# Refining a nanobody against a bacterial sulfurtransferase

The target is a bacterial sulfurtransferase: MSDAPIDQNTGLPEDYGFREEDEITPRETKRRLDASDGLVVIDCREDDELQTSKLDQAVHIPLGRLVNEVDDVADDLPSGKDTPTVILCRTGRRSLMAALALRRMGFTDIKSVAGGIDLWARDIDTTLKRY

The starting binder is a nanobody, numbered sequentially along its chain: QVQLVETGGGLVQPGGSLRLSCTASGFDLDEFLATWYRQAPGKQRELVAVILFFGKLTNYTDSVRGRFTISRDNTKNMVYLQMNSLKPEDTAVYYCNVEPYDSWGQGTQVTVSS

Modelled complex:
Amino acid sequence: MSDAPIDQNTGLPEDYGFREEDEITPRETKRRLDASDGLVVIDCREDDELQTSKLDQAVHIPLGRLVNEVDDVADDLPSGKDTPTVILCRTGRRSLMAALALRRMGFTDIKSVAGGIDLWARDIDTTLKRY
Amino acid sequence: QVQLVETGGGLVQPGGSLRLSCTASGFDLDEFLATWYRQAPGKQRELVAVILFFGKLTNYTDSVRGRFTISRDNTKNMVYLQMNSLKPEDTAVYYCNVEPYDSWGQGTQVTVSS
């Protein structure tokens, strides 16, 4: 987890190694949610983590279910594995690996939210508790 | 330099078992996604199994589910594929891949024939 200052142009910590092919910024995620363009945000954290803070717009699917039951998860999405999807966790590490796994399992439009809910709390919604 | 080496392939009769190993060198990996793929002659490479992070999160392609088990050794940079109840259709070169390094090995041949 980075405590570096946030770059005003990107919304990422100055030392963040952003992976453009695999990640989406919190700012771009927020923009797409506000535009109502069909983006689904999956929060892959465990149940107890959501008690501290959560994004109301996100669908909660714990990482184990997301990976182990990917076909059942996809069946619940508006366009199945073609649904524009981003995964969020605490700091982006779990969700990055999950996004890569789901892509290998057939998801065609999937990325991880850089910095997770922690960066979201820093740059998008400062009312969220960080942990 | 990251290197992956697949081992454990061979010739086996239908119904037999093999255990493949993927040994990683040149890095320490705290977090990874490991994938076994296979490629049969004249076919596209297909996913066989994935294992994500700490060894408990796994998934499989339908044709191997219940017969193959992917695992890792937490004390080593090794990933395994235990293949049971092998069928002629499992004949292929098996490859492992490890993220975040996007590294591939040379593959190990598995041949299931009576």

Every structure and outcome here is a computed prediction, not an experimental result.

## Variant 1

The replacements are L52F, N59D, N97G and P100G. In the starting binder, our first baseline, Leu52 rests against target Val67 and Met97. Asn59 hydrogen-bonds to the target backbone at Val67 and Asn68 and touches Met105. Asn97 hydrogen-bonds to target Arg104, and Pro100 grazes target Arg19.

Together, these weaken predicted affinity. No reliable pose emerges, but glycine cannot supply Asn97's side-chain hydrogen bond, and aspartate lacks Asn59's donor group, so lost polar contacts are plausible causes.

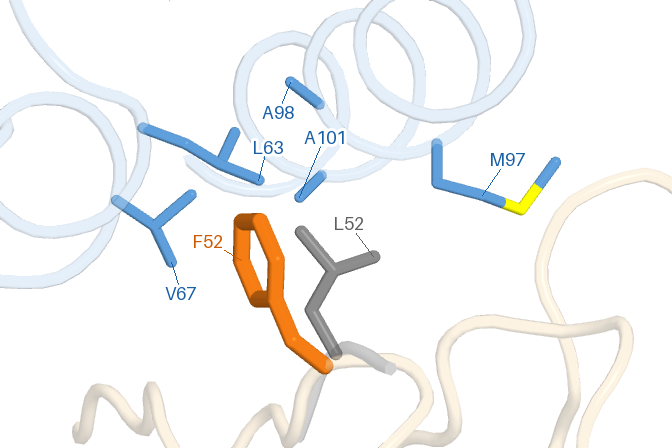
L52F overlaid on the baseline pose, with the old side chain gray, the new one orange, and target residues including Val67 and Met97 blue. Each close-up shows one of several predicted models, with close polar atoms joined by dashes; the text goes by what most predictions agree on, which may be fewer bonds.

## Variant 2

This variant combines L33Y, L52F, L57I and N97F. Binder Leu33 lies against target Leu100, Ala101 and Arg104, and Leu57 against target Leu63 and Gly64. Leu52 and Asn97 make the contacts just described.

The call for this set is that predicted binding is down, so the baseline stays. The binder cannot be placed with confidence. Three new aromatic rings may crowd the target's helices, though no replacement is tested alone.

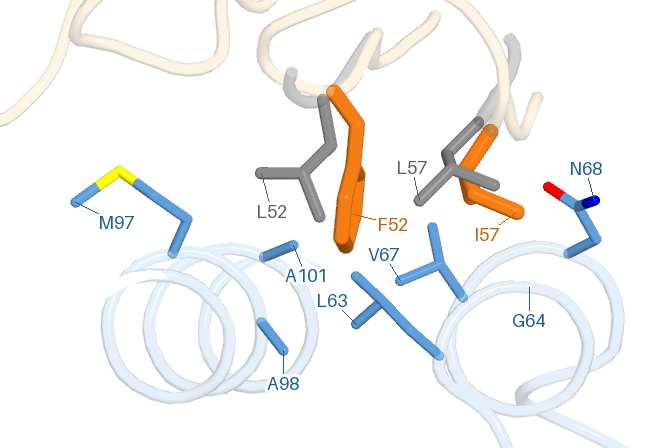
L57I and L52F overlaid on the baseline pose, near target Leu63, Gly64, Val67 and Met97.

## Variant 3

E31D shortens a CDR1 side chain that forms a salt bridge with target Arg93. L57I reshapes the CDR2 side chain lying on target Leu63 and Gly64.

The prediction places this pair above the baseline, and both are carried forward. Ile57 keeps its partners and adds target Val67, while binder Phe53 picks up target Leu63. Asp31 only brushes target Arg93 and Met97. Better hydrophobic packing may outweigh the lost salt bridge, but the two effects are not separated.

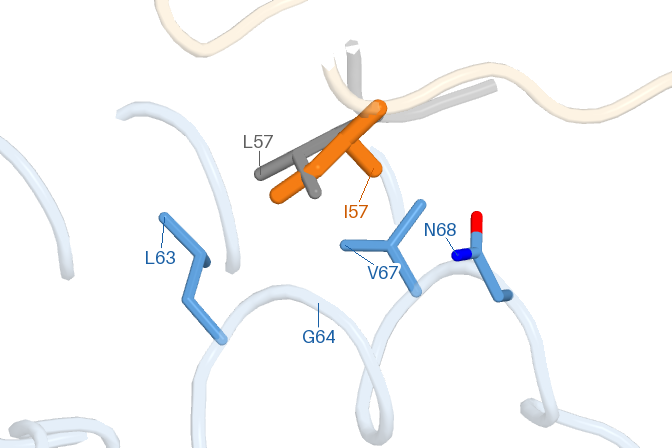
L57I beside target Leu63, Gly64, Val67 and Asn68.

## Variant 4

Next come F32L, L33I, L52P and I57T. In CDR1, Phe32 skims target Met97 and Leu33 meets target Leu100 and Ala101. In CDR2, Leu52 and Ile57 together cover target Leu63, Gly64, Val67 and Met97.

Relative to the baseline, the modelled interaction is far weaker, and no dependable pose remains. Proline may distort CDR2, and threonine brings a hydroxyl to a largely nonpolar patch.

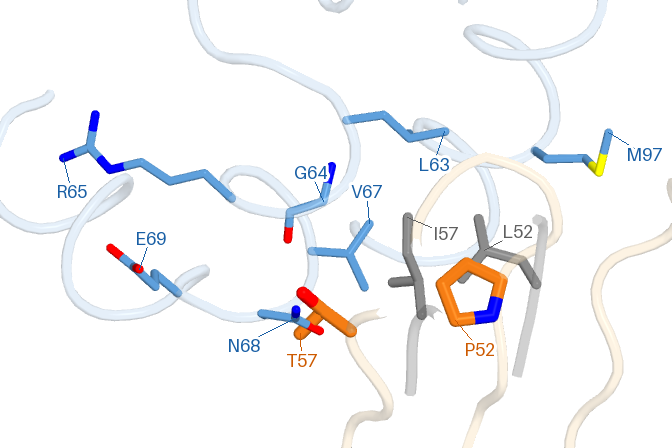
I57T and L52P overlaid on the baseline pose, near target Leu63, Gly64, Val67 and Met97.

## Variant 5

Here T58K joins E99L. Binder Thr58 lightly touches target Asn68. Glu99, in CDR3, forms salt bridges with target Arg19 and Arg104 and leans on target Leu100.

Given this pair, predicted binding drops sharply, and the pose is uncertain. Removing an acid while adding a lysine makes the binder more positive, which may be unwelcome at a site bearing several arginines.

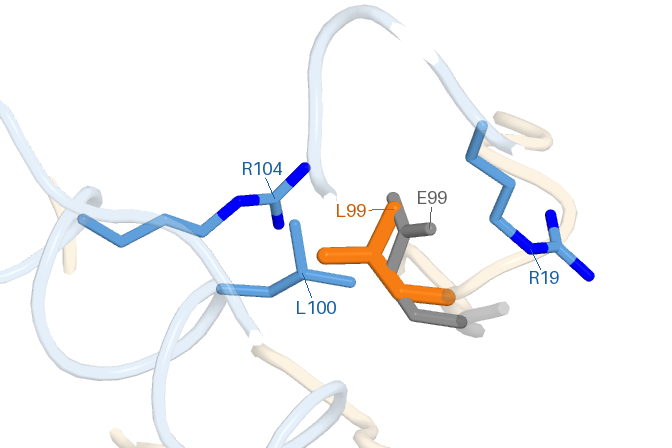
E99L with target Arg19, Leu100 and Arg104.

## Variant 6

This variant pairs A34M with E99L. Binder Ala34 has no persistent target contact, while Glu99 bridges target Arg19 and Arg104.

The pair greatly weakens predicted affinity and leaves no trustworthy pose. Perhaps nothing in this combination compensates for losing the negative charge, although the methionine's share is unknown.

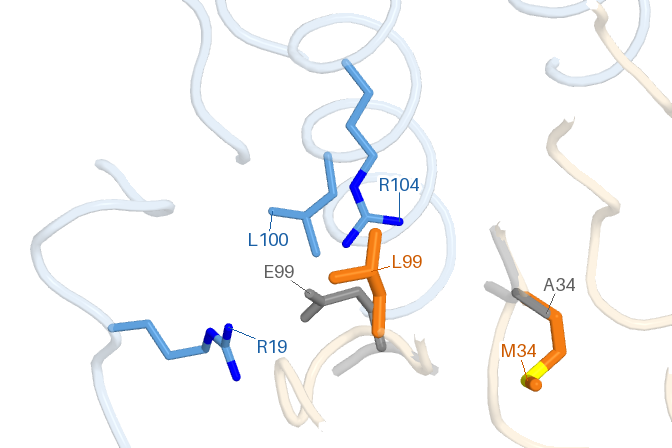
E99L and A34M overlaid on the baseline pose, with target Arg19, Leu100 and Arg104.

## Variant 7

The replacements are L33M, L52V, F53L and E99N. Binder Leu33 contacts target Leu100 and Ala101, Leu52 contacts target Val67 and Met97, and Phe53 contacts target Leu63. Glu99 holds its salt bridges.

The call here is that predicted binding is far down. Without a settled pose the cause is open, but reshaping three hydrophobic contacts while removing a charge may disturb too much at once.

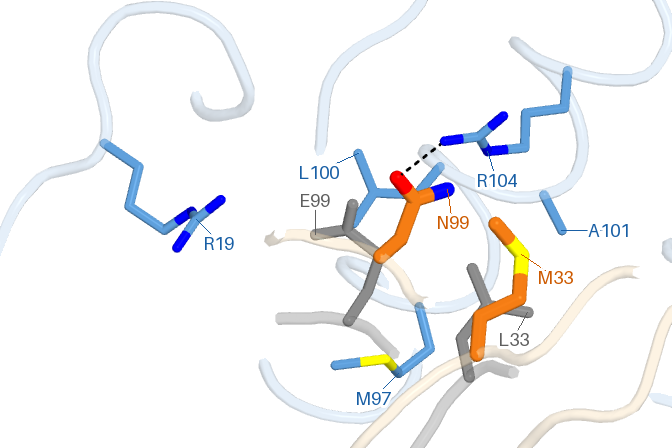
L33M and E99N with target Arg19, Met97, Leu100, Ala101 and Arg104.

## Variant 8

D31I and E99P exchange two binder acids for nonpolar residues. Asp31 grazes target Arg93 and Met97, and Glu99 pairs with target Arg19 and Arg104.

The computed ranking puts this variant below the baseline. The binder adopts a different pose, with Ile31 on target Pro78 and Pro99 on target Gln57. This suggests that the original arrangement has become less favorable, and it shows that new contacts need not mean progress.

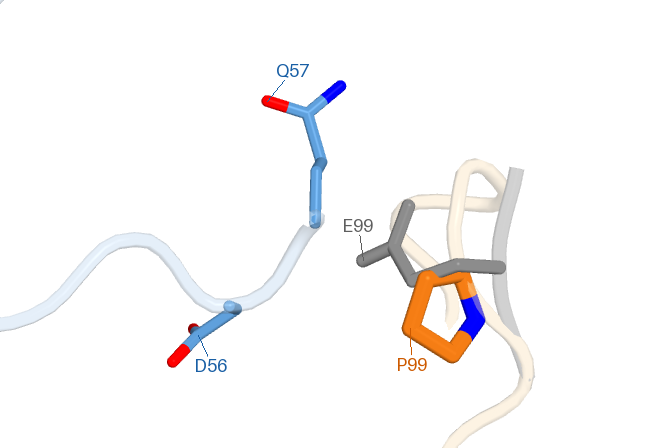
E99P near target Asp56 and Gln57, with the old binder overlaid on the new pose.

## Variant 9

I57S alters the binder side chain covering target Leu63, Gly64 and Val67. P100E alters a CDR3 residue whose backbone hydrogen-bonds to target Arg19.

Relative to the baseline, these make the predicted interaction much weaker, with no convincing pose. Serine is probably too small and polar to stand in for isoleucine, and losing proline may loosen CDR3. An acid near an arginine does not guarantee a gain.

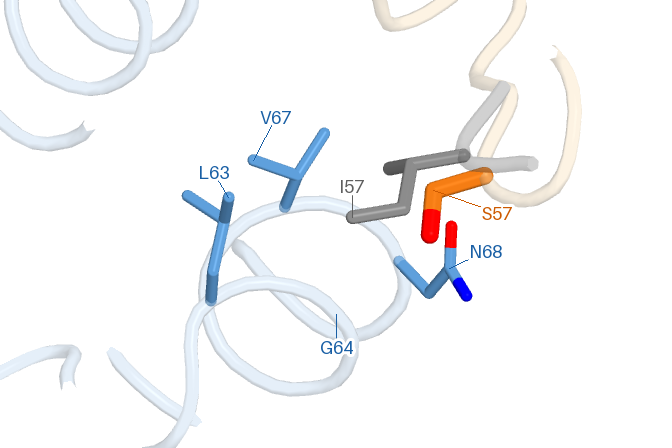
I57S overlaid on the baseline pose, beside target Leu63, Gly64, Val67 and Asn68.

## Variant 10

This variant combines F54D and E99L. Phe54, in CDR2, has no lasting target contact, while Glu99 engages target Arg19, Leu100 and Arg104.

With these replacements, predicted binding rises, and the variant becomes the baseline. Leu99 gives up the salt bridges but still packs against target Leu100 and Arg104. Binder Leu52 gains target Leu63, Phe53 moves from there to target Arg93 and Met97, and Leu47 loses target Arg104.

Asp54 finds no steady partner, yet F54D is what accompanies E99L here in place of the changes in variants 5 and 6. One inference is that it preserves the binder's net charge; another is that it helps CDR2 settle differently.

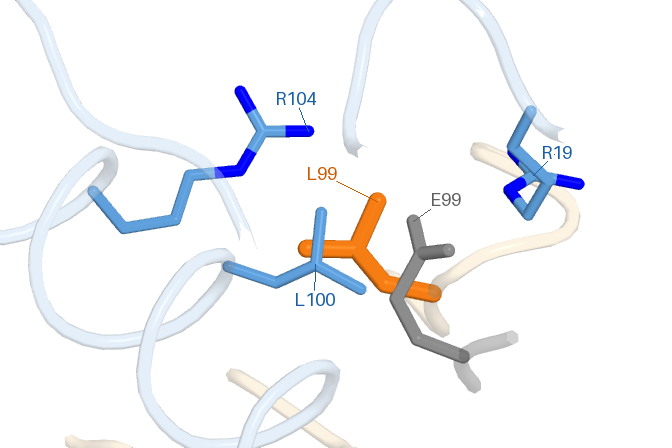
E99L beside target Arg19, Leu100 and Arg104.

## Variant 11

K56S and T58K both fall in CDR2. Lys56 makes no regular target contact, and Thr58 only skims target Val67 and Asn68.

This pair greatly weakens expected affinity. Neither new residue holds a contact, binder Leu52 loses target Val67, and Pro100 loses its backbone hydrogen bond to target Arg19. Losses away from the replaced positions suggest a shift in how the binder sits.

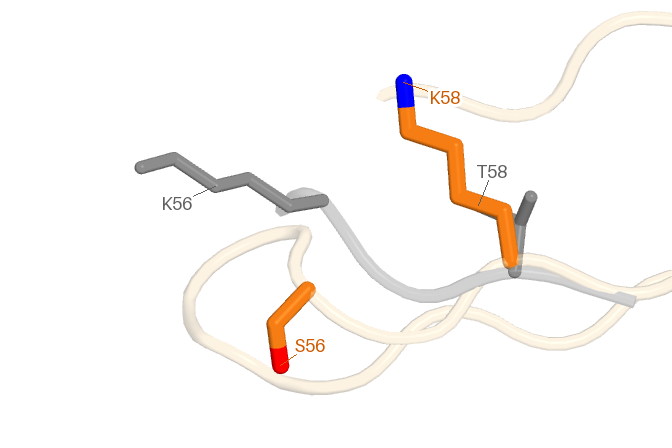
T58K and K56S, with the old binder overlaid on the new pose and no target residue close enough to draw.

## Variant 12

G55P and T58K also fall in CDR2. Gly55 has no steady target partner, and Thr58 lies at the edge of target Val67 and Asn68.

The call for this pair is that predicted binding is far up, and both enter the baseline. The backbones of binder Lys56 and Lys58 now hydrogen-bond to target Asn68. Val50 gains target Met105 and Pro100 gains target Met97, while Phe53 leaves target Arg93.

Pro55 itself makes no steady contact. Proline restricts backbone motion where glycine frees it, so it may hold the loop in a shape that suits Asn68, although G55P is never tested alone.

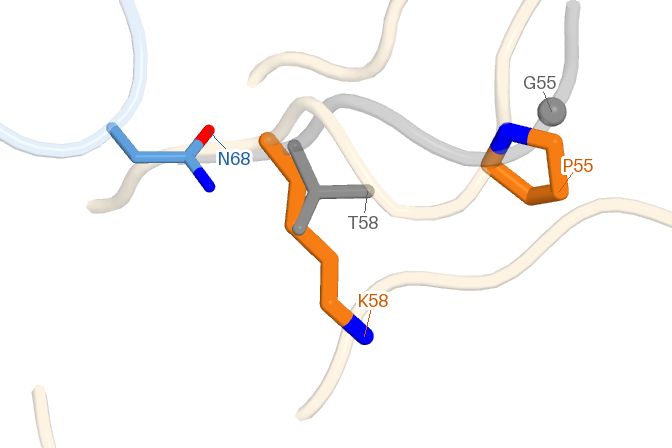
T58K and G55P with target Asn68.

## Variant 13

The replacements are D31P, F53Y, I57G and N59Y. In this baseline, binder Asp31 forms a salt bridge with target Arg93, Phe53 touches target Met97, and Ile57 covers target Leu63, Gly64 and Val67. Asn59 hydrogen-bonds to the target backbone at Val67 and Asn68.

The prediction places this set far below the baseline, without a reliable pose. Likely costs include deleting the isoleucine side chain, losing the salt bridge, and putting a bulky ring where a small amide meets the target backbone.

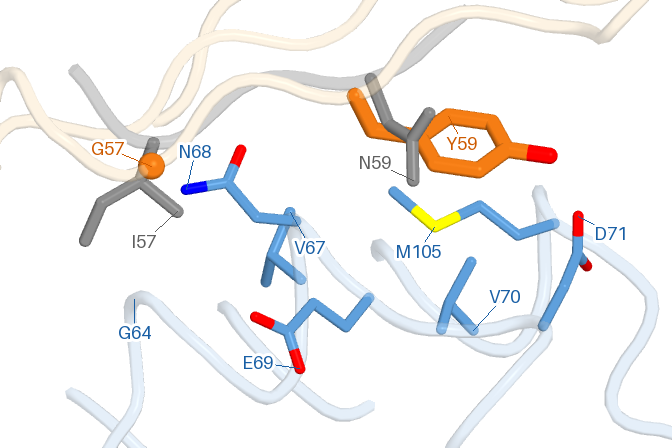
N59Y and I57G near target Gly64, Val67, Asn68 and Met105.

## Variant 14

Here the changes are D31N, L33Y, I57F and L99M. Binder Asp31 pairs with target Arg93, and Ile57 covers the patch around target Gly64. Leu33 and Leu99 between them contact target Leu100, Ala101 and Arg104.

Relative to the baseline, the computed interaction is far weaker, and the pose is unresolved. Packing against glycine and alanine brings a side chain close to the helix backbone, so aromatic rings may not fit. Neutralizing Asp31 could also contribute.

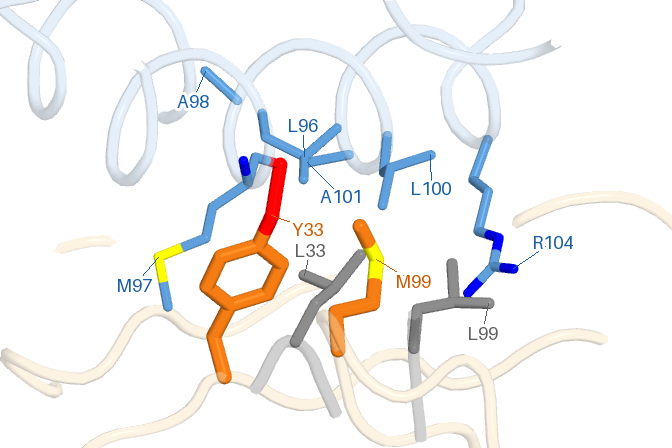
L33Y and L99M near target Met97, Leu100, Ala101 and Arg104.

## Variant 15

This variant pairs N59V with D102W. Binder Asn59 bonds to the target backbone and touches target Met105, while Asp102, in CDR3, forms a salt bridge with target Arg104.

Given these changes, predicted binding drops steeply, and no clear pose is found. Valine cannot form side-chain hydrogen bonds and tryptophan carries no charge, so either loss could be responsible.

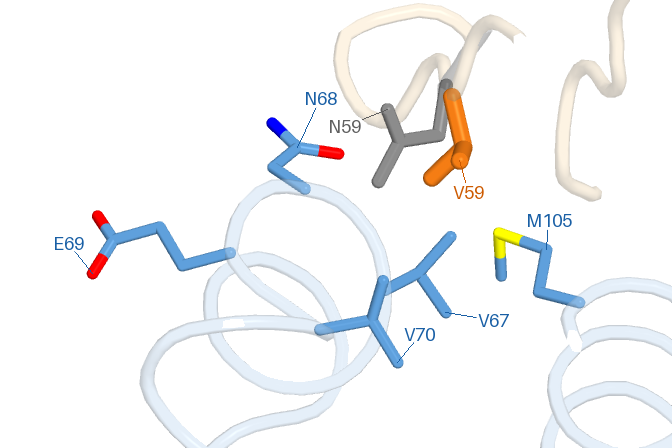
N59V overlaid on the baseline pose, near target Val67, Asn68 and Met105.

## Variant 16

The replacements are A34M, K56S, L99A and Y101L. Binder Ala34 and Tyr101 have no steady target contacts. Lys56 hydrogen-bonds through its backbone to target Asn68, and Leu99 rests on target Leu100 and Arg104.

The set improves predicted affinity, and all four are kept. Ser56 retains the backbone bond, Met34 and Leu101 find no regular partners, and Ala99 only brushes target Met97, Leu100 and Arg104. Binder Leu33, Thr35 and Leu47 gain packing against Arg104, although Asp102 loses its salt bridge and Val50 leaves target Met105. The smaller residue at 99 may let the arginine settle against the nanobody's body, but the credit belongs to the set.

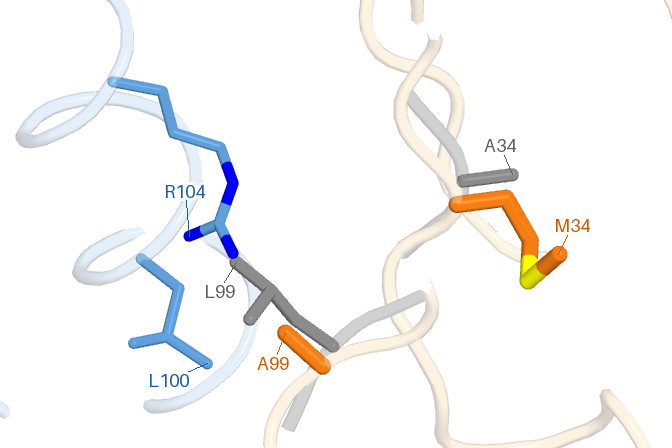
L99A and A34M with target Leu100 and Arg104.

## The resulting design

Variant 16 is the best overall, with predicted binding far above the start and a confidently modelled interface. It carries E31D, A34M, F54D, G55P, K56S, L57I, T58K, E99A and Y101L.

Its sequence is: QVQLVETGGGLVQPGGSLRLSCTASGFDLDDFLMTWYRQAPGKQRELVAVILFDPSIKNYTDSVRGRFTISRDNTKNMVYLQMNSLKPEDTAVYYCNVAPLDSWGQGTQVTVSS

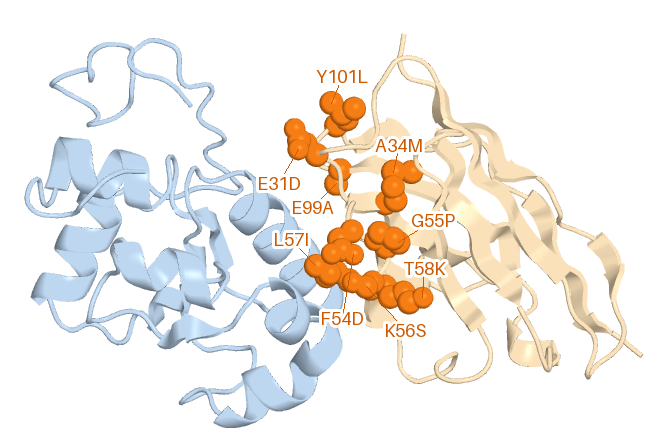
The whole final complex, with the target pale blue, the binder pale orange, and side chains that differ from the start as orange spheres.

## What this target wants from a binder

The predictions favor a mixed polar and nonpolar cradle for target Arg104. Binder Thr35, Tyr37 and Asn97 supply hydrogen bonds, while Leu33, Leu47 and Val50 supply packing. Binder position 99 need not be acidic, since leucine and alanine both appear in improved designs, though only alongside Asp54.

They also favor medium-sized aliphatic side chains on the helices: Leu33 on target Leu100 and Ala101, Leu52 on target Leu63, Val67 and Met97, and Ile57 on target Leu63, Gly64 and Val67. Around target Asn68, the preferred arrangement is a small amide at binder position 59 and backbone hydrogen bonds from 56 and 58, possibly organized by Pro55. Binder Pro100 adds contacts with target Arg19 and Met97.

The predictions disfavor combinations that put aromatic rings at binder positions 33, 52 or 57, shrink Ile57, replace Asn59, Asn97 or Pro100, or make the binder more positive. These cautions all come from grouped replacements, and context matters: E99L, T58K, K56S and A34M each appear in both a predicted loss and a predicted gain.